# Antibody replacements against a hemerythrin family protein

The target was a hemerythrin family protein from a Rhodocyclaceae bacterium.

Target sequence: MLINEWTPSLEIGVGEMDQDHRVLFDLLQRIQHADEQGDFEEAKRVLEELHGYTEWHFAREEALMRIHRYEFAAEHRDEHRRLSEQVAHMQDELAHDHLMPHDIATFMQRWLVNHIAGADRHAGEAIARSRSARERGTVNEAGRSD

Starting antibody Fv, numbered sequentially along each chain: VH: QVQLQESGPGLVKPSETLSLTCTVSGFSRNRGFVHWVRQAPGKGLEWLGVIDHGGKTYYNTPFTSRLTISVDTSKNQFSLKLSSVTAADTAVYYCARIDYKGREHWGQGTLVTVSS VL: EIVLTQSPDFQSVTPKEKVTITCRASQSVSTYLHWYQQKPDQSPKLLIKHASTLQSGIPSRFSGSGSGTDFTLTINSLEAEDAATYYCQQDYDDPLTFGQGTKLEIK

Predicted structure:
């Protein structure tokens, strides 16, 4: 059985990241449902949505890490690139009928769970600390070097 | 569909403050980031900084003392102010972001000329 | 900061020919190298992300390769509409920087 549902144990405490993770899990559930119904065209369509949203999510996490000066941002970005490269390879395999959409969804779900529990949790904790330290002043402060 | 449009005065005098607005359509559905980039006439592209929907910024180092980027989420507007301008700040100014489908969008750009 | 040096600065090319543009980084940027196209009086358009990933809606005649310090953008069969200035850009290290540009014109 795929672990397709988002659960509270996956929450890392950064609203933007938690929201994106829920969307990613909803998309994975939709791929599983389409696969169970034998609707492979729908599964491929949702897989394209998942890929686009994953790239959006990686861009958002990487921007948060830049803005908050996260110490391990380079290593974290490298994890994102390794997934993107593997998914691109698997999508080529799918285009040649060597894989099914379910195979890609299963791989991505396992990766995502591990990534959230590790790299994302470490980044999320650092971002949350950075926000707490900076929010003692007024809202909408300029990012000037002081 | 995400669309961006820059606007502001075309002419600014030396030592004054350049002020621009980037209006983003479709922003209200996700909490995205906006980058500002400029291009002097006949020259290459220069990154200025980035802002998130909550107003946190990161500026390119040469601009940290003169640049202020801000956001008004109720209007889906991002603003750029550059103080103490000189002729070297004459450029086309762009805003850009990625949408939730992973596609990159740029505004059309607005030329600002710094001249007395 | 990381300097990106493109070659050539300018090239006049015949339609249907293969065009190669190079970008060399002053230090390794891994695969965090991207390619943009800019036509006159237009904003830049992303063509290739992370050295080799072709963006949606970009013709397959465009391809990218490389890692580390040396990168190549290739147009396999030039079309008239490809006349533009091409920029490489890195986001490996701050600040984000662009190459100086390569202008392609049609003979």

All structures here were computed rather than measured, so every effect on binding is a prediction.

## Heavy CDR1 and light CDR3

The first variant carried heavy R31N. Heavy Arg31 had rested against target Glu16 and made a backbone hydrogen bond to target Arg60. The variant was predicted to bind more tightly and became the running best. Asn31 kept the backbone bond and added hydrogen bonds to target Gln19 and Arg60, although heavy Asn30 lost contact with target Trp56. A neutral amide probably suited the neighborhood of Arg60 better than another positive charge.

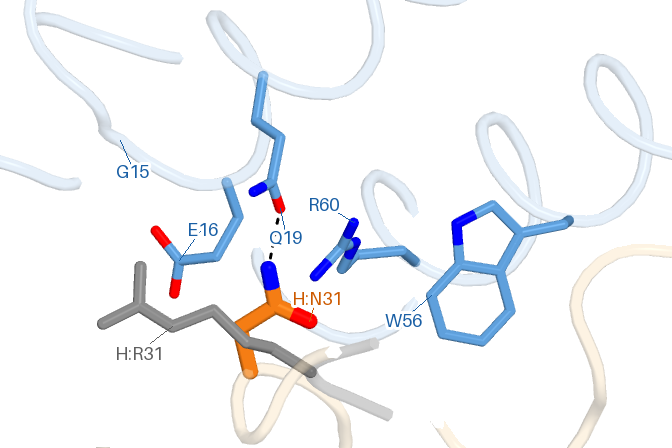
Heavy R31N, with the old side chain in gray, the new one in orange, and target residues including Glu16, Gln19 and Arg60 in blue. Only one of the repeated predictions is pictured each time, with dashes for its possible hydrogen bonds; the description keeps to bonds found in a majority of the models.

Light L96F replaced a leucine that only grazed target Arg66. Predicted affinity fell sharply, and the leucine stayed. The complex could not be modeled with confidence, so crowding by the larger ring was only a possible explanation.

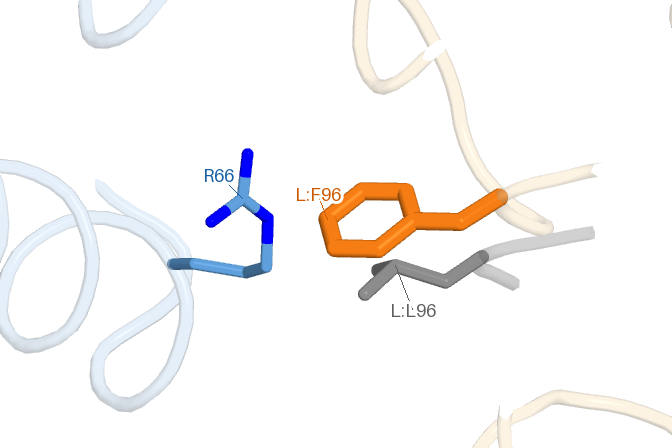
Light L96F beside target Arg66.

Light Y92D removed a tyrosine whose backbone hydrogen-bonded to target Arg77. The replacement was predicted to be beneficial and was carried forward. Asp92 itself made little contact with Arg77, but heavy Trp47 now met target Arg66, and light Lys49 formed a salt bridge with target Glu55. The benefit may have come from these distant adjustments, or from placing negative charge near an arginine-rich surface.

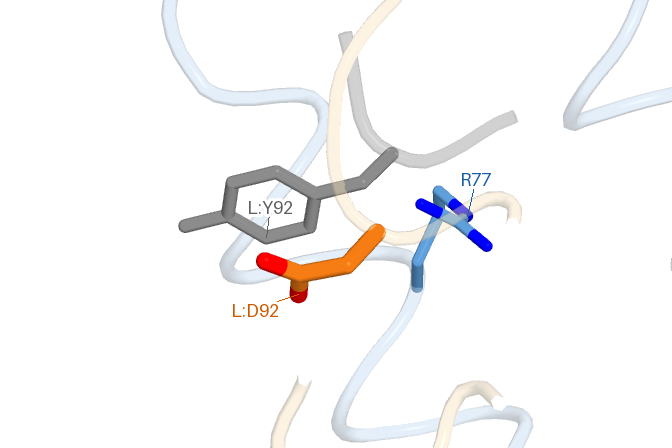
Light Y92D beside target Arg77.

## Heavy CDR2 and CDR1

Heavy K56E reversed the charge of a lysine that lay against target Ile67 and Arg134. Predicted affinity rose, and Glu56 joined heavy Asn31 and light Asp92 in the running best. The glutamate formed salt bridges with target Arg131 and Arg134 and a hydrogen bond to target His68. Turning a repulsion into an attraction was the likely reason for the gain.

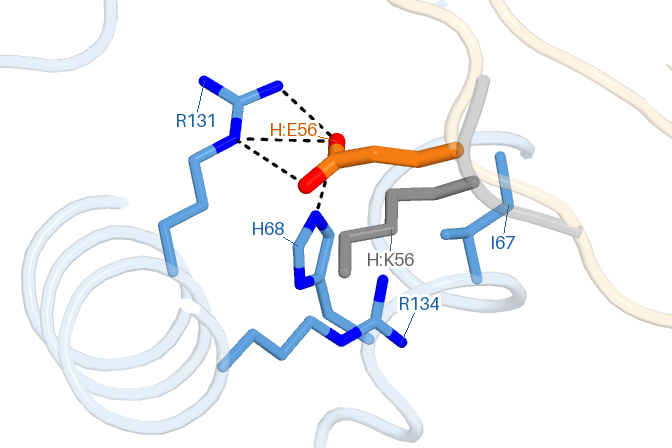
Heavy K56E among target Ile67, His68, Arg131 and Arg134.

Heavy F33N exchanged a ring that covered target Ala59, Arg60 and Ala63 for a small amide. This variant was predicted to bind more weakly and was set aside. Asn33 reached only Arg60, and heavy Gly102 lost its backbone bond to target Gly52. Alanines leave a shallow nonpolar patch on a helix, which the ring probably filled better. New polar contacts from the light chain did not appear to compensate.

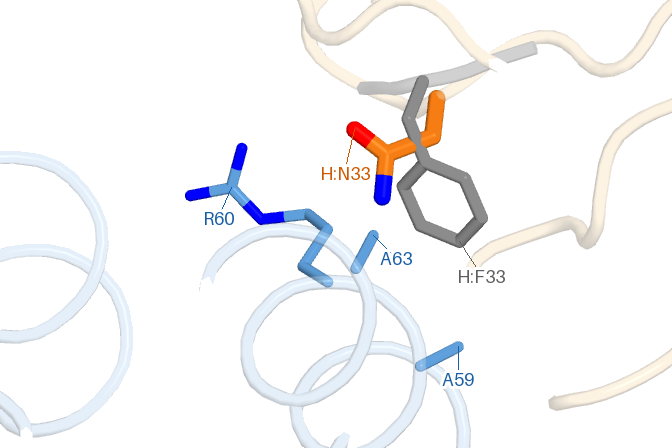
Heavy F33N facing target Ala59, Arg60 and Ala63.

## The light chain around target Arg77

Light D91Q removed the charge from an aspartate whose backbone bonded to target Arg77. The replacement was expected to hurt and was not kept. Gln91 merely brushed target Glu62, Arg66 and Arg77. Losing the hydrogen bond and an acid near two arginines plausibly outweighed gains nearby, including a salt bridge from light Asp92 to Arg77.

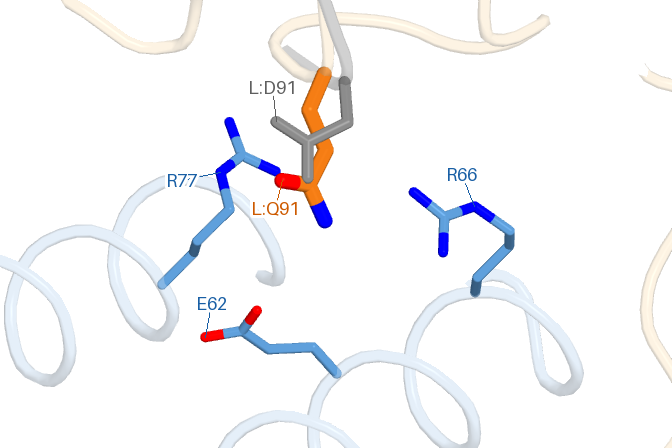
Light D91Q near target Glu62, Arg66 and Arg77.

Light Y32D replaced a tyrosine that leaned on target Arg77 and Arg81 and hydrogen-bonded to target Asp78 and the adjoining backbone. The change was predicted to be neutral, so the running best kept its tyrosine. Asp32 formed salt bridges with both arginines, while light Asp91 lost its backbone bond to Arg77. One set of interactions seemed to have been traded for another of similar worth.

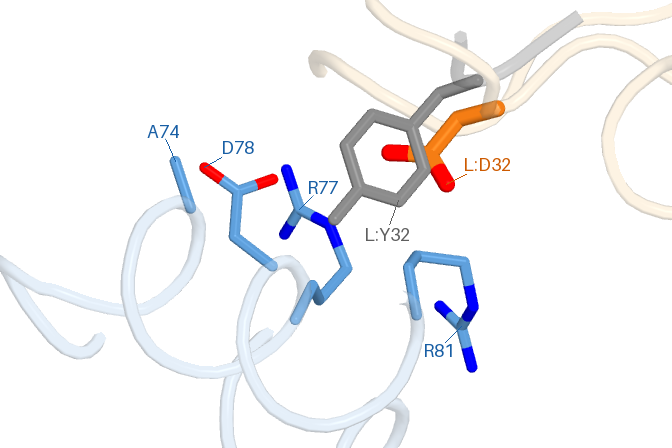
Light Y32D with target Arg77, Asp78 and Arg81.

## The heavy chain around target Ile67 and Arg60

Heavy E56W put tryptophan in place of the glutamate that engaged target His68, Arg131 and Arg134. The variant was predicted to bind worse, and Glu56 remained. The indole lay against all three residues and target Glu135, but could form no salt bridges. Together with the lysine comparison, this suggested that negative charge mattered more here than contact area.

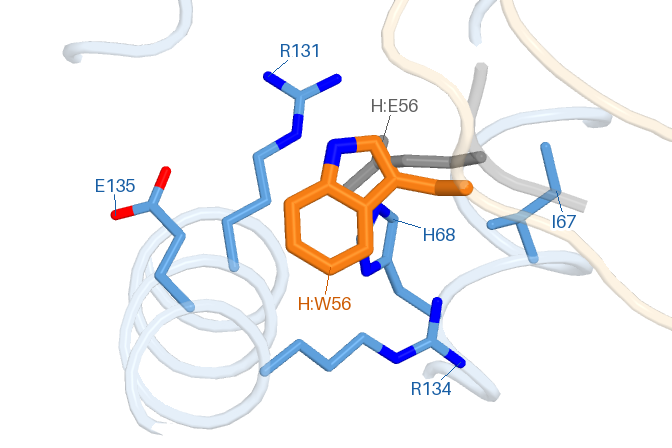
Heavy E56W among target His68, Arg131, Arg134 and Glu135.

Heavy G32Q added a side chain where glycine had only skimmed target Trp56 and Arg60. Predicted affinity was essentially unchanged, and the replacement was not adopted. Gln32 scarcely reached Trp56, although heavy His53 gained contact with target Glu16. The added atoms apparently found little to do.

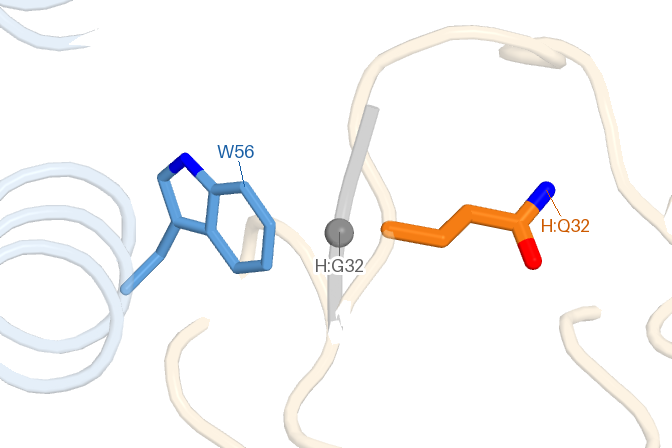
Heavy G32Q near target Trp56.

Heavy D52F replaced an aspartate that touched target Ile67 and paired with target Arg131, but also sat near the like charge of target Glu16. The variant was predicted to bind about as well as the running best, which stood. Phe52 nestled against target Ala63, Leu64 and Ile67. Nonpolar contact and relief from repulsion may have balanced the loss of the salt bridge and of some neighboring heavy-chain packing.

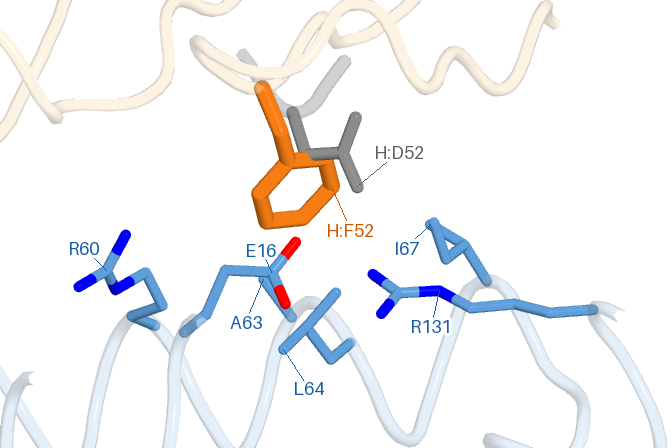
Heavy D52F with target Glu16, Ala63, Leu64, Ile67 and Arg131.

## The CDR3 loops

Light D92E lengthened an acid that, in the running best, made a backbone hydrogen bond to target Arg77. This was predicted to be neutral, and Asp92 stayed. Glu92 preserved the bond and added a salt bridge to Arg77. Either acid seemed sufficient, perhaps because exposed salt bridges gain little over interactions with water.

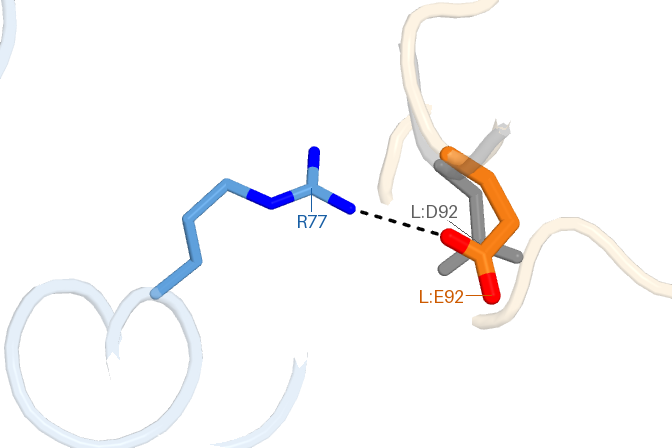
Light D92E beside target Arg77.

Heavy D99P changed a residue in only marginal contact with target Trp56. The variant was predicted to bind far more weakly and was dropped. Pro99 hardly reached target Ala59, and the antibody shifted on the target. Some new contacts formed, but heavy Asn31 lost its backbone bond to target Arg60, and heavy Asp52 its salt bridge to target Arg131. Proline restricts the backbone and lacks an amide hydrogen, so it probably disturbed the loop's shape.

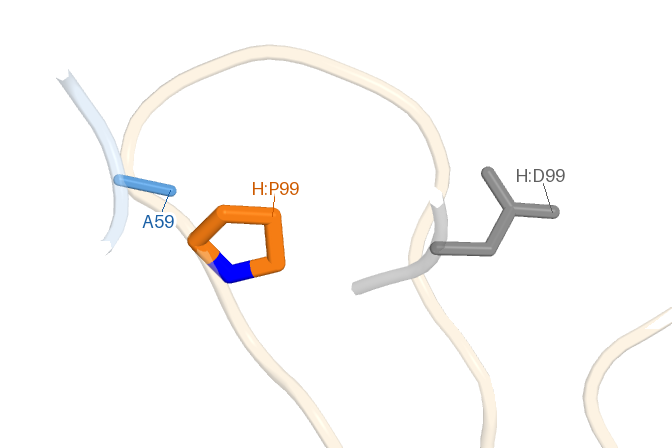
Heavy D99P near target Ala59, with the old binder laid onto the new pose.

Light L96D introduced an acid where leucine now sat against target Arg66. Predicted affinity held about level, and the leucine was retained. Asp96 formed a salt bridge with Arg66, while light Asp94 lost its packing against that arginine. Set beside the phenylalanine variant, this suggested a position more tolerant of charge than of bulk.

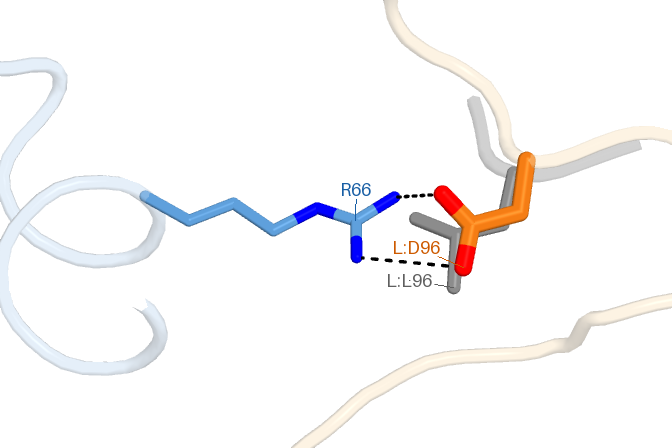
Light L96D beside target Arg66.

Heavy G102H replaced a glycine joined to target Gly52 by a hydrogen bond between their backbones. It was predicted to be strongly deleterious and was discarded. His102 contacted target Glu55, but the backbone bond was gone. Glycine's small size or flexibility had likely allowed the two main chains to approach closely.

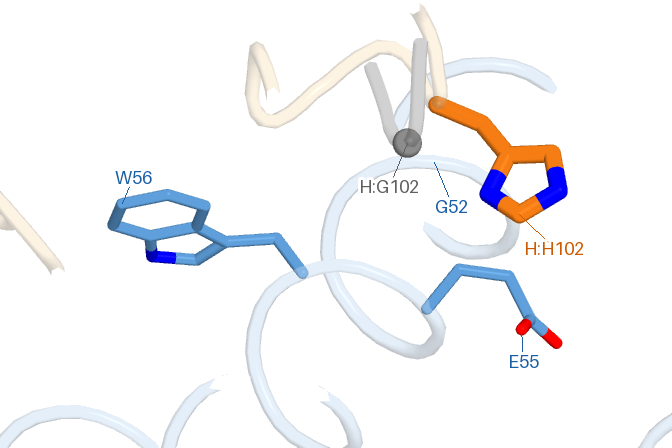
Heavy G102H with target Gly52, Glu55 and Trp56.

Heavy Y100V shrank a residue that pressed against target Tyr53 and Trp56 and shared a backbone hydrogen bond with Tyr53. The replacement was expected neither to help nor to hurt, leaving the running best unchanged. Val100 maintained all of these interactions, which suggested that they did not require an aromatic ring.

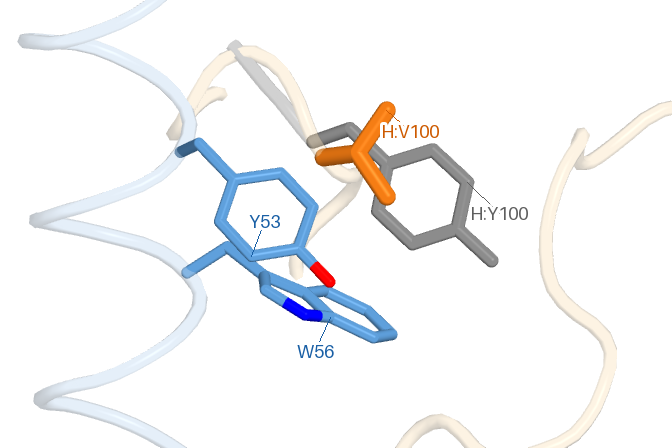
Heavy Y100V against target Tyr53 and Trp56.

Heavy I98D placed a charge where isoleucine had contacted target Trp56 and Ala59. Predicted affinity fell, so Ile98 was kept. Asp98 still met Trp56 but no longer Ala59, and heavy Trp47, Val50 and Asp52 lost contacts with target Arg66 or Ile67. A carboxylate was probably costly to strip of water against this nonpolar patch.

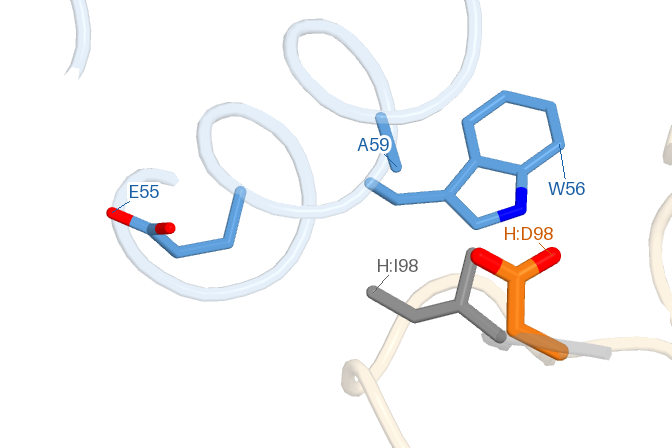
Heavy I98D with target Glu55, Trp56 and Ala59.

## Light CDR1 and target Arg81

Light T31D replaced a threonine that hydrogen-bonded to target Arg81. The change was predicted to be neutral and was not carried forward. Light Asp31 formed a salt bridge with Arg81 but also approached target Glu85, so attraction and repulsion may have canceled.

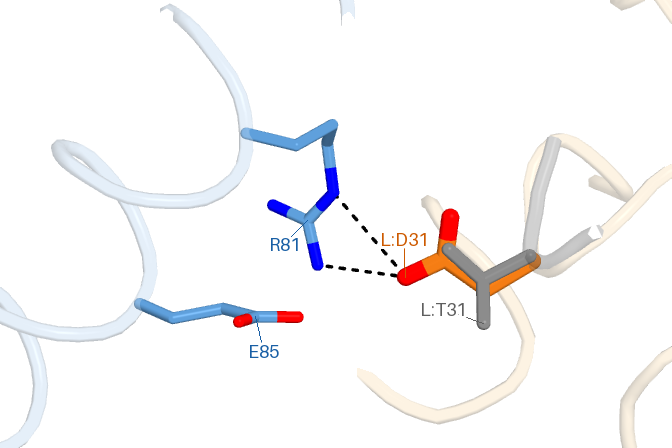
Light T31D near target Arg81 and Glu85.

## The whole interface

The best design overall combined heavy R31N, heavy K56E and light Y92D. It was predicted to bind far more tightly than the starting antibody, and its interface was modeled with confidence.

Final sequence: VH: QVQLQESGPGLVKPSETLSLTCTVSGFSRNNGFVHWVRQAPGKGLEWLGVIDHGGETYYNTPFTSRLTISVDTSKNQFSLKLSSVTAADTAVYYCARIDYKGREHWGQGTLVTVSS VL: EIVLTQSPDFQSVTPKEKVTITCRASQSVSTYLHWYQQKPDQSPKLLIKHASTLQSGIPSRFSGSGSGTDFTLTINSLEAEDAATYYCQQDDDDPLTFGQGTKLEIK

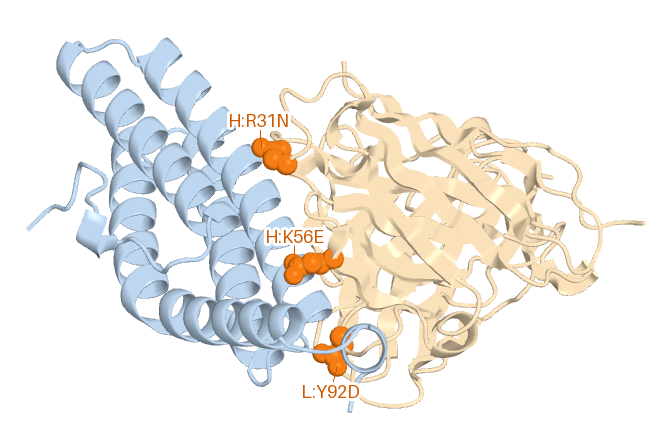
The final complex, with the target in pale blue, the binder in pale orange, and the side chains that differ from the start as orange spheres.

The predictions favored acids facing this target's arginines: glutamate at heavy 56 for Arg131 and Arg134, and aspartate at light 91 with either acid at light 92 near Arg77. Beside target Arg60, they preferred a neutral hydrogen-bonding residue to arginine at heavy 31. Further salt bridges from light 31, 32 or 96 brought no predicted gain when they displaced existing contacts.

Over target Tyr53, Trp56, Ala59 and Ala63, the predictions favored hydrophobic cover: phenylalanine at heavy 33, isoleucine at heavy 98, and tyrosine or valine at heavy 100. They argued against small polar residues at heavy 33 and 98, and against giving up the acid at heavy 56 or light 91. Above all, they disfavored a bulky ring at light 96, proline at heavy 99 and a large side chain in place of heavy Gly102, positions where space and backbone shape appeared to matter most.